# Sequence variants of a minibinder against an alphaproteobacterial metal-binding protein

The starting design is a 92-residue helical minibinder, and its target is a metal-binding protein from Alphaproteobacteria. All structures and outcomes here are predictions from a structural model, plausible but untested by experiment.

Target sequence: MSAPAELLVCVKCRRGEEIPEGGERPGQRLFDALAGRGMPEGVTLRAVECLQNCDHGCSVAMRGGPERWTYVYGNLHEASHPDLLAEAAALYHAAADGVIPWRARPEHFKRNCIARIPPETPVPPKDTP

Starting design: GALERLVEQAVEDIEPIEGPHEFREALDTFVAEFVRLARREGHPNAERFARELARALEAERARLAGRMSRRHRRKFRRMRRYVLRRVLRNVQ

Predicted structure:
């Protein structure tokens, strides 16, 4: 019913850490945790290399076609946020314009939005019979 | 009804927000929710009225920033009721 959505995870995030030679970055660990748990129906997990916000936690983006807003979120950690991210991605996918209703939006995503990008075609078709 | 309830909920959710960026995001979310609901219920011009409501709430928030006097609280409550009545009248 809803158009497909993507959860993009910055795998190059260092979270301000020095990464030992051969060590795994926090962003990669976040991606792997999400991959291991699996994503909600309609949501595709993708690795990306640069969302340019690594000092305070890992960054992700949610996008889902030309009629949806695109959101970039930060301050994410691989040990504590995989389930929360999957929940938010499912809510994003359920919203035809990508806008999670405010009361349903987990608190993290109210306070840690780095950027939001308007849709190319802002008229959502799915809410009209 | 559902539109009236959504506006009341949005005002309640927006009132405690202190950060200007979070406040703007909440307003934009409300506009999207309102437009979606109003279109489902067949109201014409819903997007225009939702933007007008959002602008009115933003203006009132700007006037009240940093101050919580009794006069400011009364103005905010009156603005909420005024905007609700205007929106409902104009989408019927």
């Amino acid at each position: 019913m809803s158009a497909p959505a993507e959860l993009l995870v910055c795998v190059k995030c260092r979270r301000g850490e020095e990464i030992p030679e051969g060590g795994e970055r926090p962003g990669q660990r976040l991606f792997d945790a999400l991959a291991g748990r699996g994503m909600p129906e309609g949501v595709t997990l993708r690795a990306v290399e640069c969302l340019q916000n690594c000092d305070h936690g890992c960054s992700v983006a949610m996008r889902g076609g030309p009629e949806r807003w695109t959101y970039v979120y930060g301050n994410l950690h691989e040990a504590s946020h995989p389930d929360l991210l999957a929940e938010a991605a499912a809510l994003y996918h359920a919203a035809a314009d990508g806008v999670i209703p405010w009361r349903a939006r987990p608190e993290h995503f109210k306070r840690n939005c780095i950027a939001r990008i308007p849709p190319e075609t802002p008229v959502p078709p799915k809410d009209t019979p | 009804g559902a539109l009236e309830r959504l506006v009341e909920q949005a005002v309640e959710d927006i009132e405690p927000i202190e950060g200007p960026h979070e406040f703007r995001e909440a307003l934009d979310t409300f506009v999207a929710e309102f437009v979606r609901l109003a279109r489902r219920e067949g109201h014409p011009n819903a997007e225009r009225f939702a933007r007008e409501l959002a602008r009115a709430l933003e203006a009132e928030r700007a006037r009240l920033a940093g101050r919580m006097s009794r006069r400011h609280r009364r103005k905010f409550r009156r603005m909420r009721r005024y905007v609700l009545r205007r929106v409902l009248r104009n989408v019927q």

Binder helix 2 lies along the target's D97–R105 stretch. Its E22, E25, A26 and T29 gather around target W102, while A32, E33 and R36 follow the preceding target loop and D28 pairs with target R116. From helix 1, Q9, E12 and D13 meet target R103. All mutations are in the binder, and each variant is compared with the working design, the best so far.

## 1. I17V and T29D

I17, in a loop, grazes target W102. T29, on helix 2, rests against target V99, P101 and W102 and hydrogen-bonds to R105. The variant ranks worse and is set aside. No reliable pose emerges. Burying a carboxylate among nonpolar side chains may be costly, though I17V could also contribute.

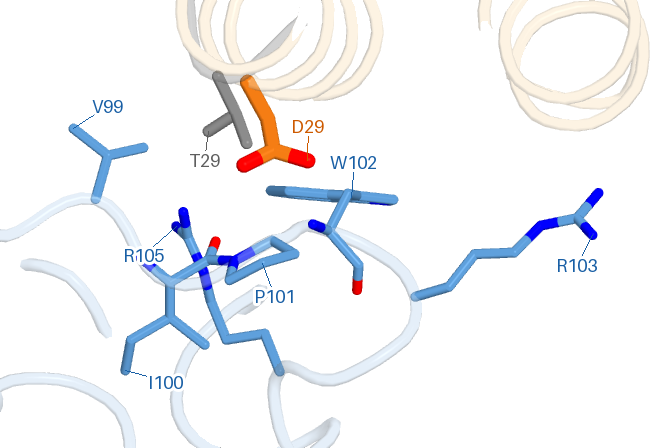
T29D laid onto the earlier pose, with the old side chain gray, the new one orange, and target residues including V99, P101, W102 and R105 blue. In every panel, a dashed line is a polar contact in that particular model; the discussion ignores those that don't recur across predictions.

## 2. F30Y

F30, on helix 2, has no consistent contact with the target. Tyrosine brings a large predicted gain and enters the working design. Y30 lies against target W102, and binder E22 gains a salt bridge to target R111. The hydroxyl may suit the partly exposed interface edge, helping the ring settle beside the tryptophan.

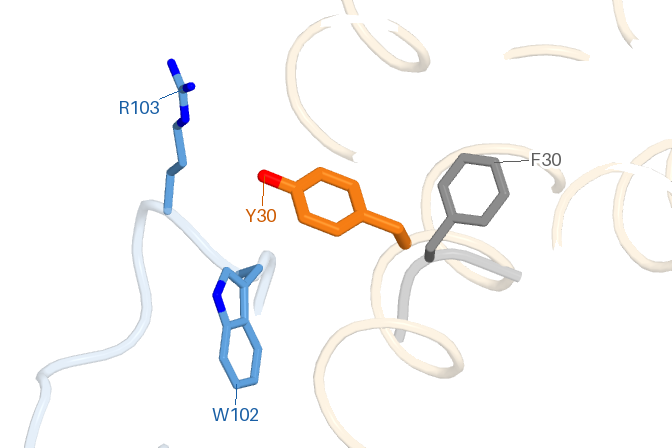
F30Y with target W102 and R103.

## 3. Q9R and E33N

Q9 leans on target R103, while E33 touches target P101 and hydrogen-bonds to the W102 backbone. Predicted affinity falls sharply, and neither mutation is kept. The binder cannot be placed with confidence. Arginine may repel target R103, and asparagine may be too short to reach the backbone, but the effects cannot be separated.

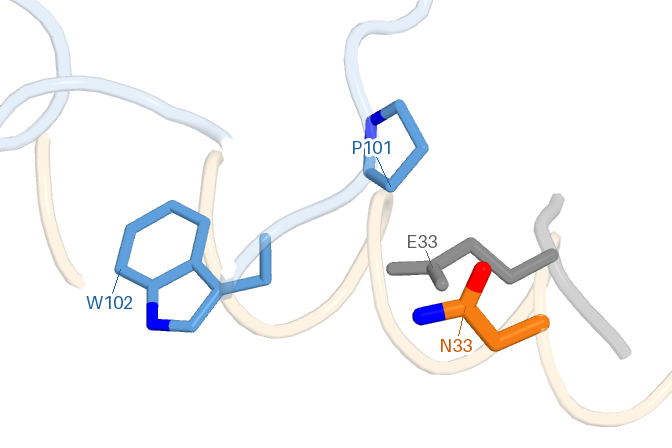
E33N laid onto the earlier pose, with target P101 and W102.

## 4. E33W and R36Y

E33 meets target P101 and W102. One turn along helix 2, R36 forms a salt bridge with target D97 and a hydrogen bond to the V99 backbone. This variant underperforms badly in silico and is dropped. The binder adopts a different pose, with both aromatic rings against the target's proline-rich T121–P125 segment. These contacts apparently cannot replace the polar bonds of the earlier arrangement.

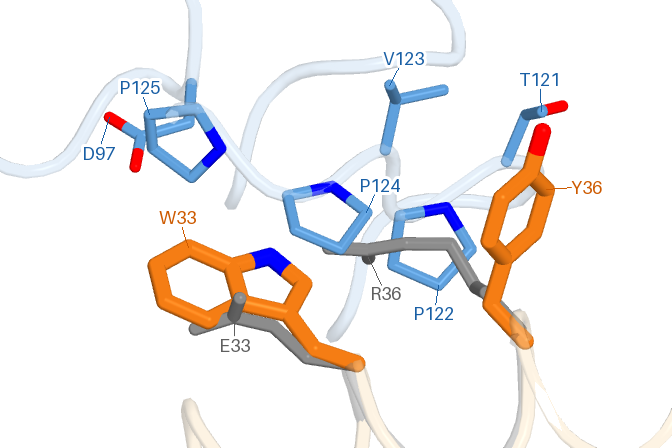
E33W and R36Y with target D97 and T121–P125, the old binder laid onto the new pose.

## 5. R36A

Here R36, the partner of target D97 and V99, changes alone. Alanine is predicted to be very harmful, so arginine stays. The variant has no dependable pose. A methyl group can form neither the salt bridge nor the hydrogen bond, which suggests that R36 anchors this part of helix 2.

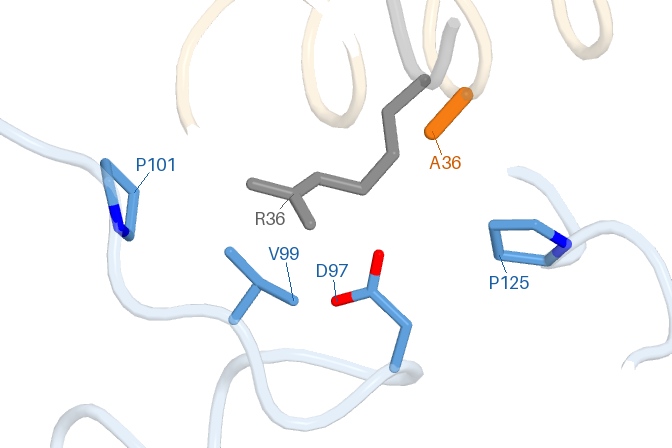
R36A laid onto the earlier pose, with target D97, V99, P101 and P125.

## 6. D13W

D13, on helix 1, sits against target W102 and R103 and pairs with the latter's charge. The result is a large predicted loss, and D13 remains. No convincing placement is found. Tryptophan removes the negative charge and is probably too bulky for this space.

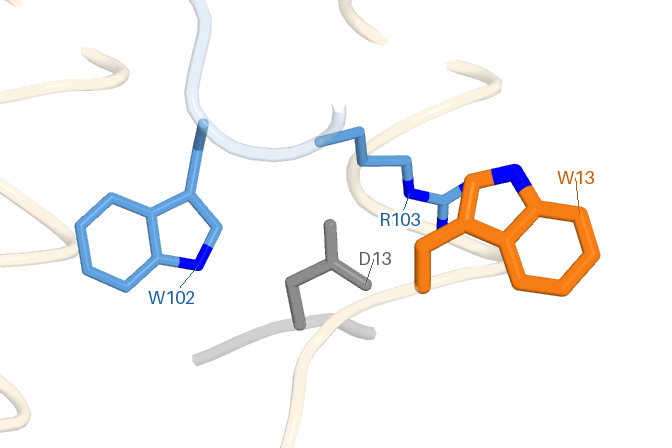
D13W laid onto the earlier pose, with target W102 and R103.

## 7. N45S and V91L

Neither N45, in a loop, nor V91, on helix 4, maintains contact with the target. The variant ranks better, and both mutations are carried forward. The new residues also stay off the interface, while binder D13 loses its packing against target R103 but keeps the salt bridge. The contacts do not explain the gain, and neither mutation can be credited alone.

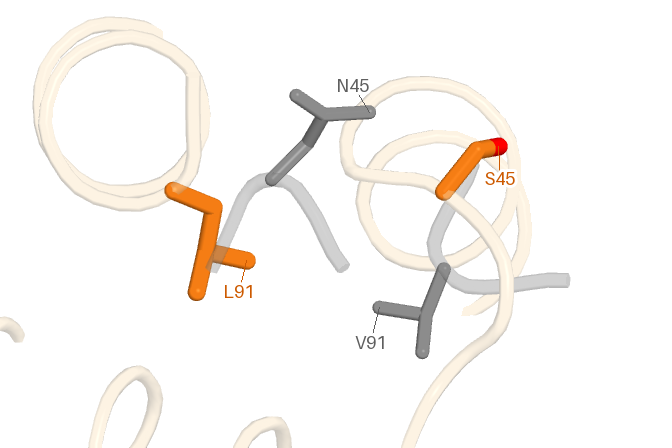
N45S and V91L, the old binder laid onto the new pose, with no target residue near enough to draw.

## 8. Q9E

Q9, which rests against target R103, becomes an acid of similar shape. Predicted affinity is about unchanged, and the working design keeps Q9. E9 touches R103 as glutamine does, without forming a salt bridge, which may be why the charge adds nothing evident.

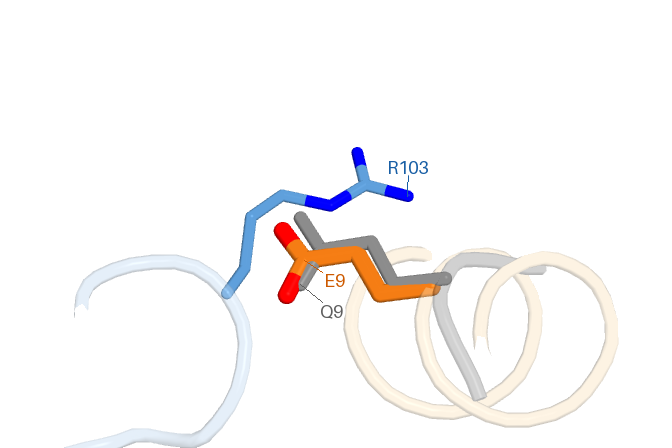
Q9E with target R103.

## 9. G42M

G42 lies in a binder loop and has no lasting target contact. Methionine ranks far worse and is not adopted. The model gives no trustworthy pose, and the contacts offer no explanation. The turn after helix 2 may need a backbone conformation that glycine adopts most easily.

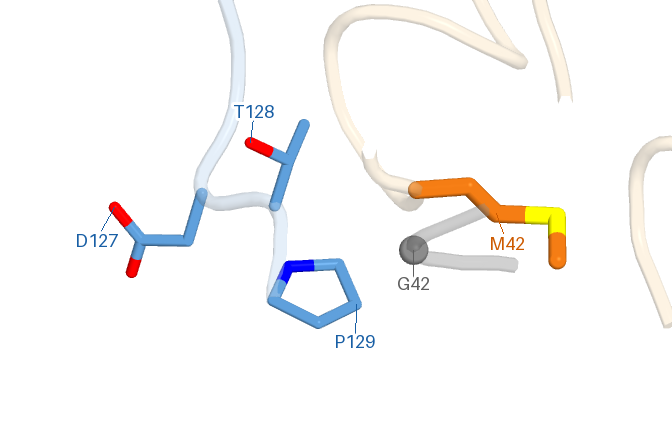
G42M laid onto the earlier pose, with target D127, T128 and P129.

## 10. R39K

R39, late in helix 2, only brushes target K126. The swap is predicted to be harmless but no improvement, so R39 stays. K39 has no regular target partner, consistent with a peripheral site that accepts either basic residue.

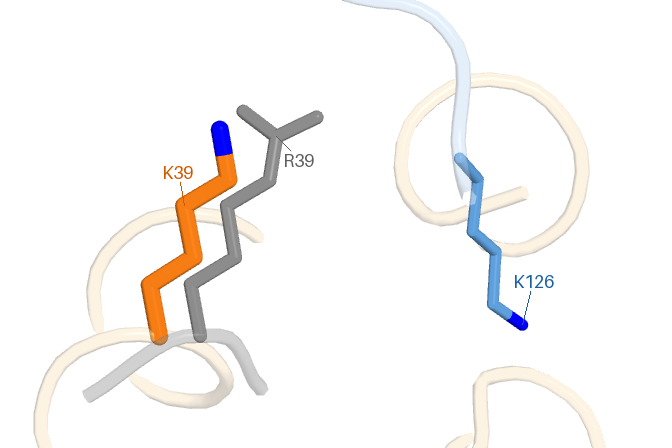
R39K with target K126.

## 11. E22H

E22, early in helix 2, lies against target W102 and pairs with R111, close to the like charge of target E107. Predicted affinity falls, and the mutation is discarded. H22 only skims target K110 and R111. Elsewhere, binder D13 regains packing against target R103, and binder R24 approaches the similarly charged target R116. Losing the W102 contact, the salt bridge or both may account for the decline.

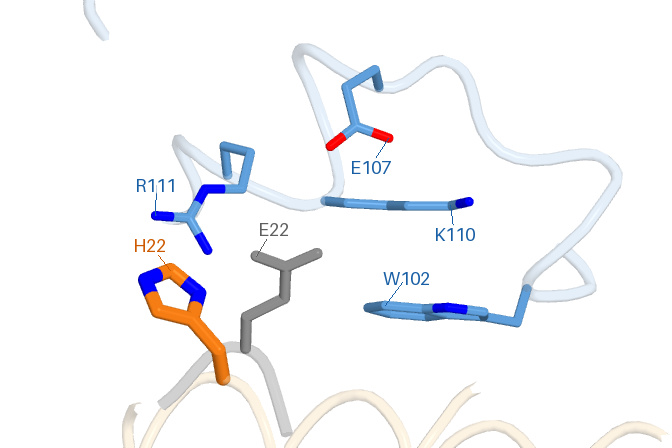
E22H with target W102, E107, K110 and R111.

## 12. E12K and A32Y

E12, on helix 1, forms a salt bridge with target R103, and A32, on helix 2, touches target V99. The pair ranks about level with the working design and is not kept. K12 hardly reaches R103, Y32 lies against target W69, and binder R39 picks up target P125. The new packing may offset the lost salt bridge, or both changes may matter little.

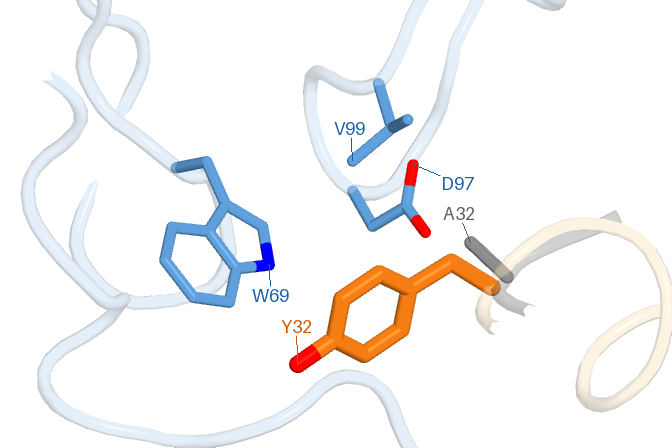
A32Y with target W69, D97 and V99.

## 13. T29I and Y30E

T29 contacts target V99, P101, W102 and R105, and Y30 flanks target W102. The predicted loss is large, and the working design stands. The pose shifts: I29 keeps V99 and W102 but loses P101 and the R105 hydrogen bond, while E30 finds no stable partner. Binder D13 and E22 come off W102 and E12 loses target R103, although binder E25 gains contacts with target Y71 and R116. Either mutation could be disrupting the fit around the tryptophan.

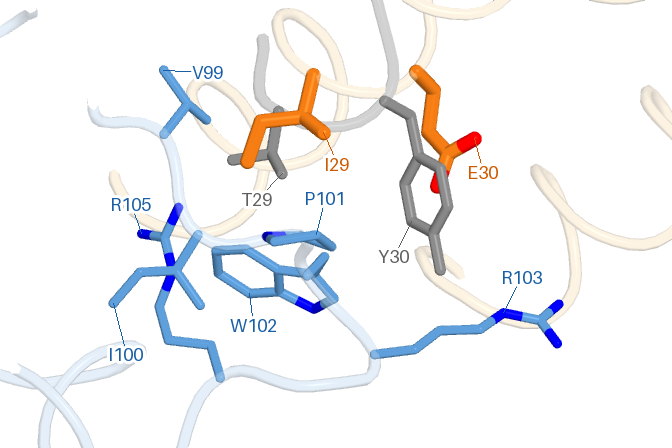
T29I and Y30E with target V99–R103 and R105.

## 14. E22K

This mutation reverses the charge of E22, which sits by target W102, E107 and R111. Lysine underperforms in silico and is left out. K22 hydrogen-bonds to the target K110 backbone, and binder E25 gains packing against target R116. Like histidine, lysine gives up both W102 and the R111 salt bridge, suggesting a shared cause.

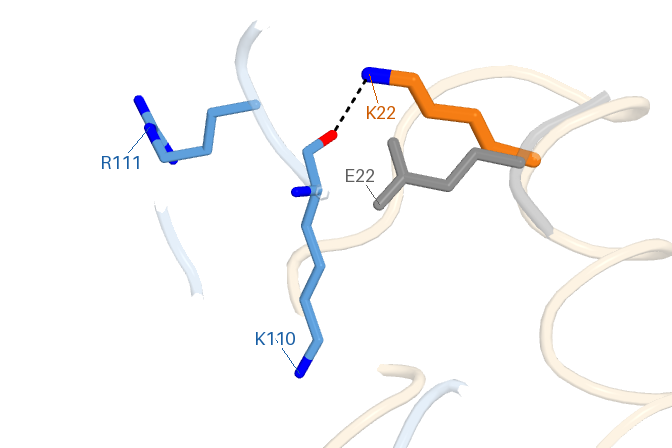
E22K with target K110 and R111, the old binder laid onto the new pose.

## 15. E22Q

E22, in contact with target W102 and R111, now becomes its neutral amide. The ranking is essentially unchanged, and E22 is retained. Q22 loses the salt bridge but stays against W102 and hydrogen-bonds to the target K110 backbone, while binder E25 again meets target R116. Taken with histidine and lysine, this suggests that contact with W102 matters more here than negative charge.

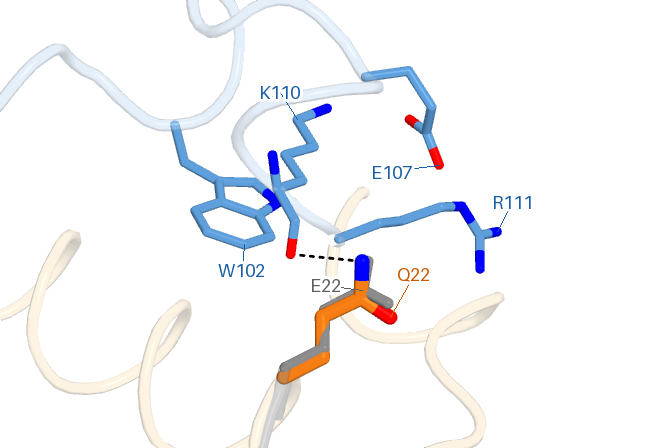
E22Q with target W102, E107, K110 and R111.

## 16. E25L

In the working design, E25 on helix 2 touches target W102 and forms a salt bridge with R105. Predicted affinity rises, and leucine is carried forward. L25 nestles among target W102, K110, C113 and R116. The ring, the cysteine and the aliphatic stems of the basic residues probably form a patch better suited to a hydrophobic side chain than to a partly buried charge.

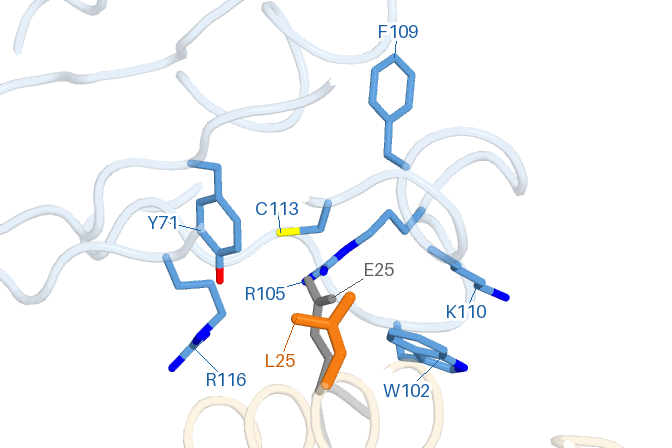
E25L with target residues including W102, R105, K110, C113 and R116.

## The final design

The best design overall carries E25L, F30Y, N45S and V91L. It ranks far better than the start, and its interface is predicted with confidence.

Final sequence: GALERLVEQAVEDIEPIEGPHEFRLALDTYVAEFVRLARREGHPSAERFARELARALEAERARLAGRMSRRHRRKFRRMRRYVLRRVLRNLQ

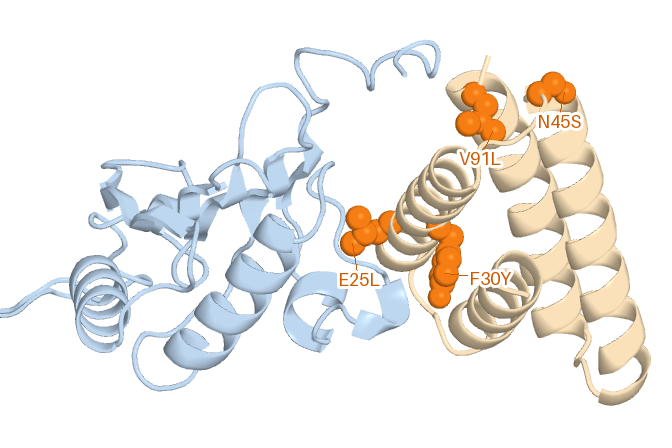
The final complex, with the target pale blue, the binder pale orange and side chains that differ from the start as orange spheres.

## What this target wants from a binder

The predictions favor a binder that surrounds target W102, here with D13, I17, E22, L25, A26, T29 and Y30. They prefer tyrosine to phenylalanine at binder position 30 and hydrophobic leucine to glutamate at 25. At 22, glutamate or glutamine preserves the tryptophan contact. Threonine at 29 offers both packing and a hydrogen bond, though it is never changed alone.

Polar contacts frame this core. The predictions favor arginine at binder position 36 for target D97 and the V99 backbone, and a small acid at 13 for target R103. Glutamate at 33, bonded to the target W102 backbone, also looks worth keeping, on evidence from paired mutations only. Binder positions 9 and 39 tolerate conservative changes, and 12 and 32 tolerate a joint one.

The changes to avoid, by these predictions, are bulk at 13, histidine or lysine at 22, truncation at 36, and aromatics at 33 and 36 together. Away from the interface, the modelling favors keeping the binder's loop glycine at 42 and carrying S45 and L91 as a pair.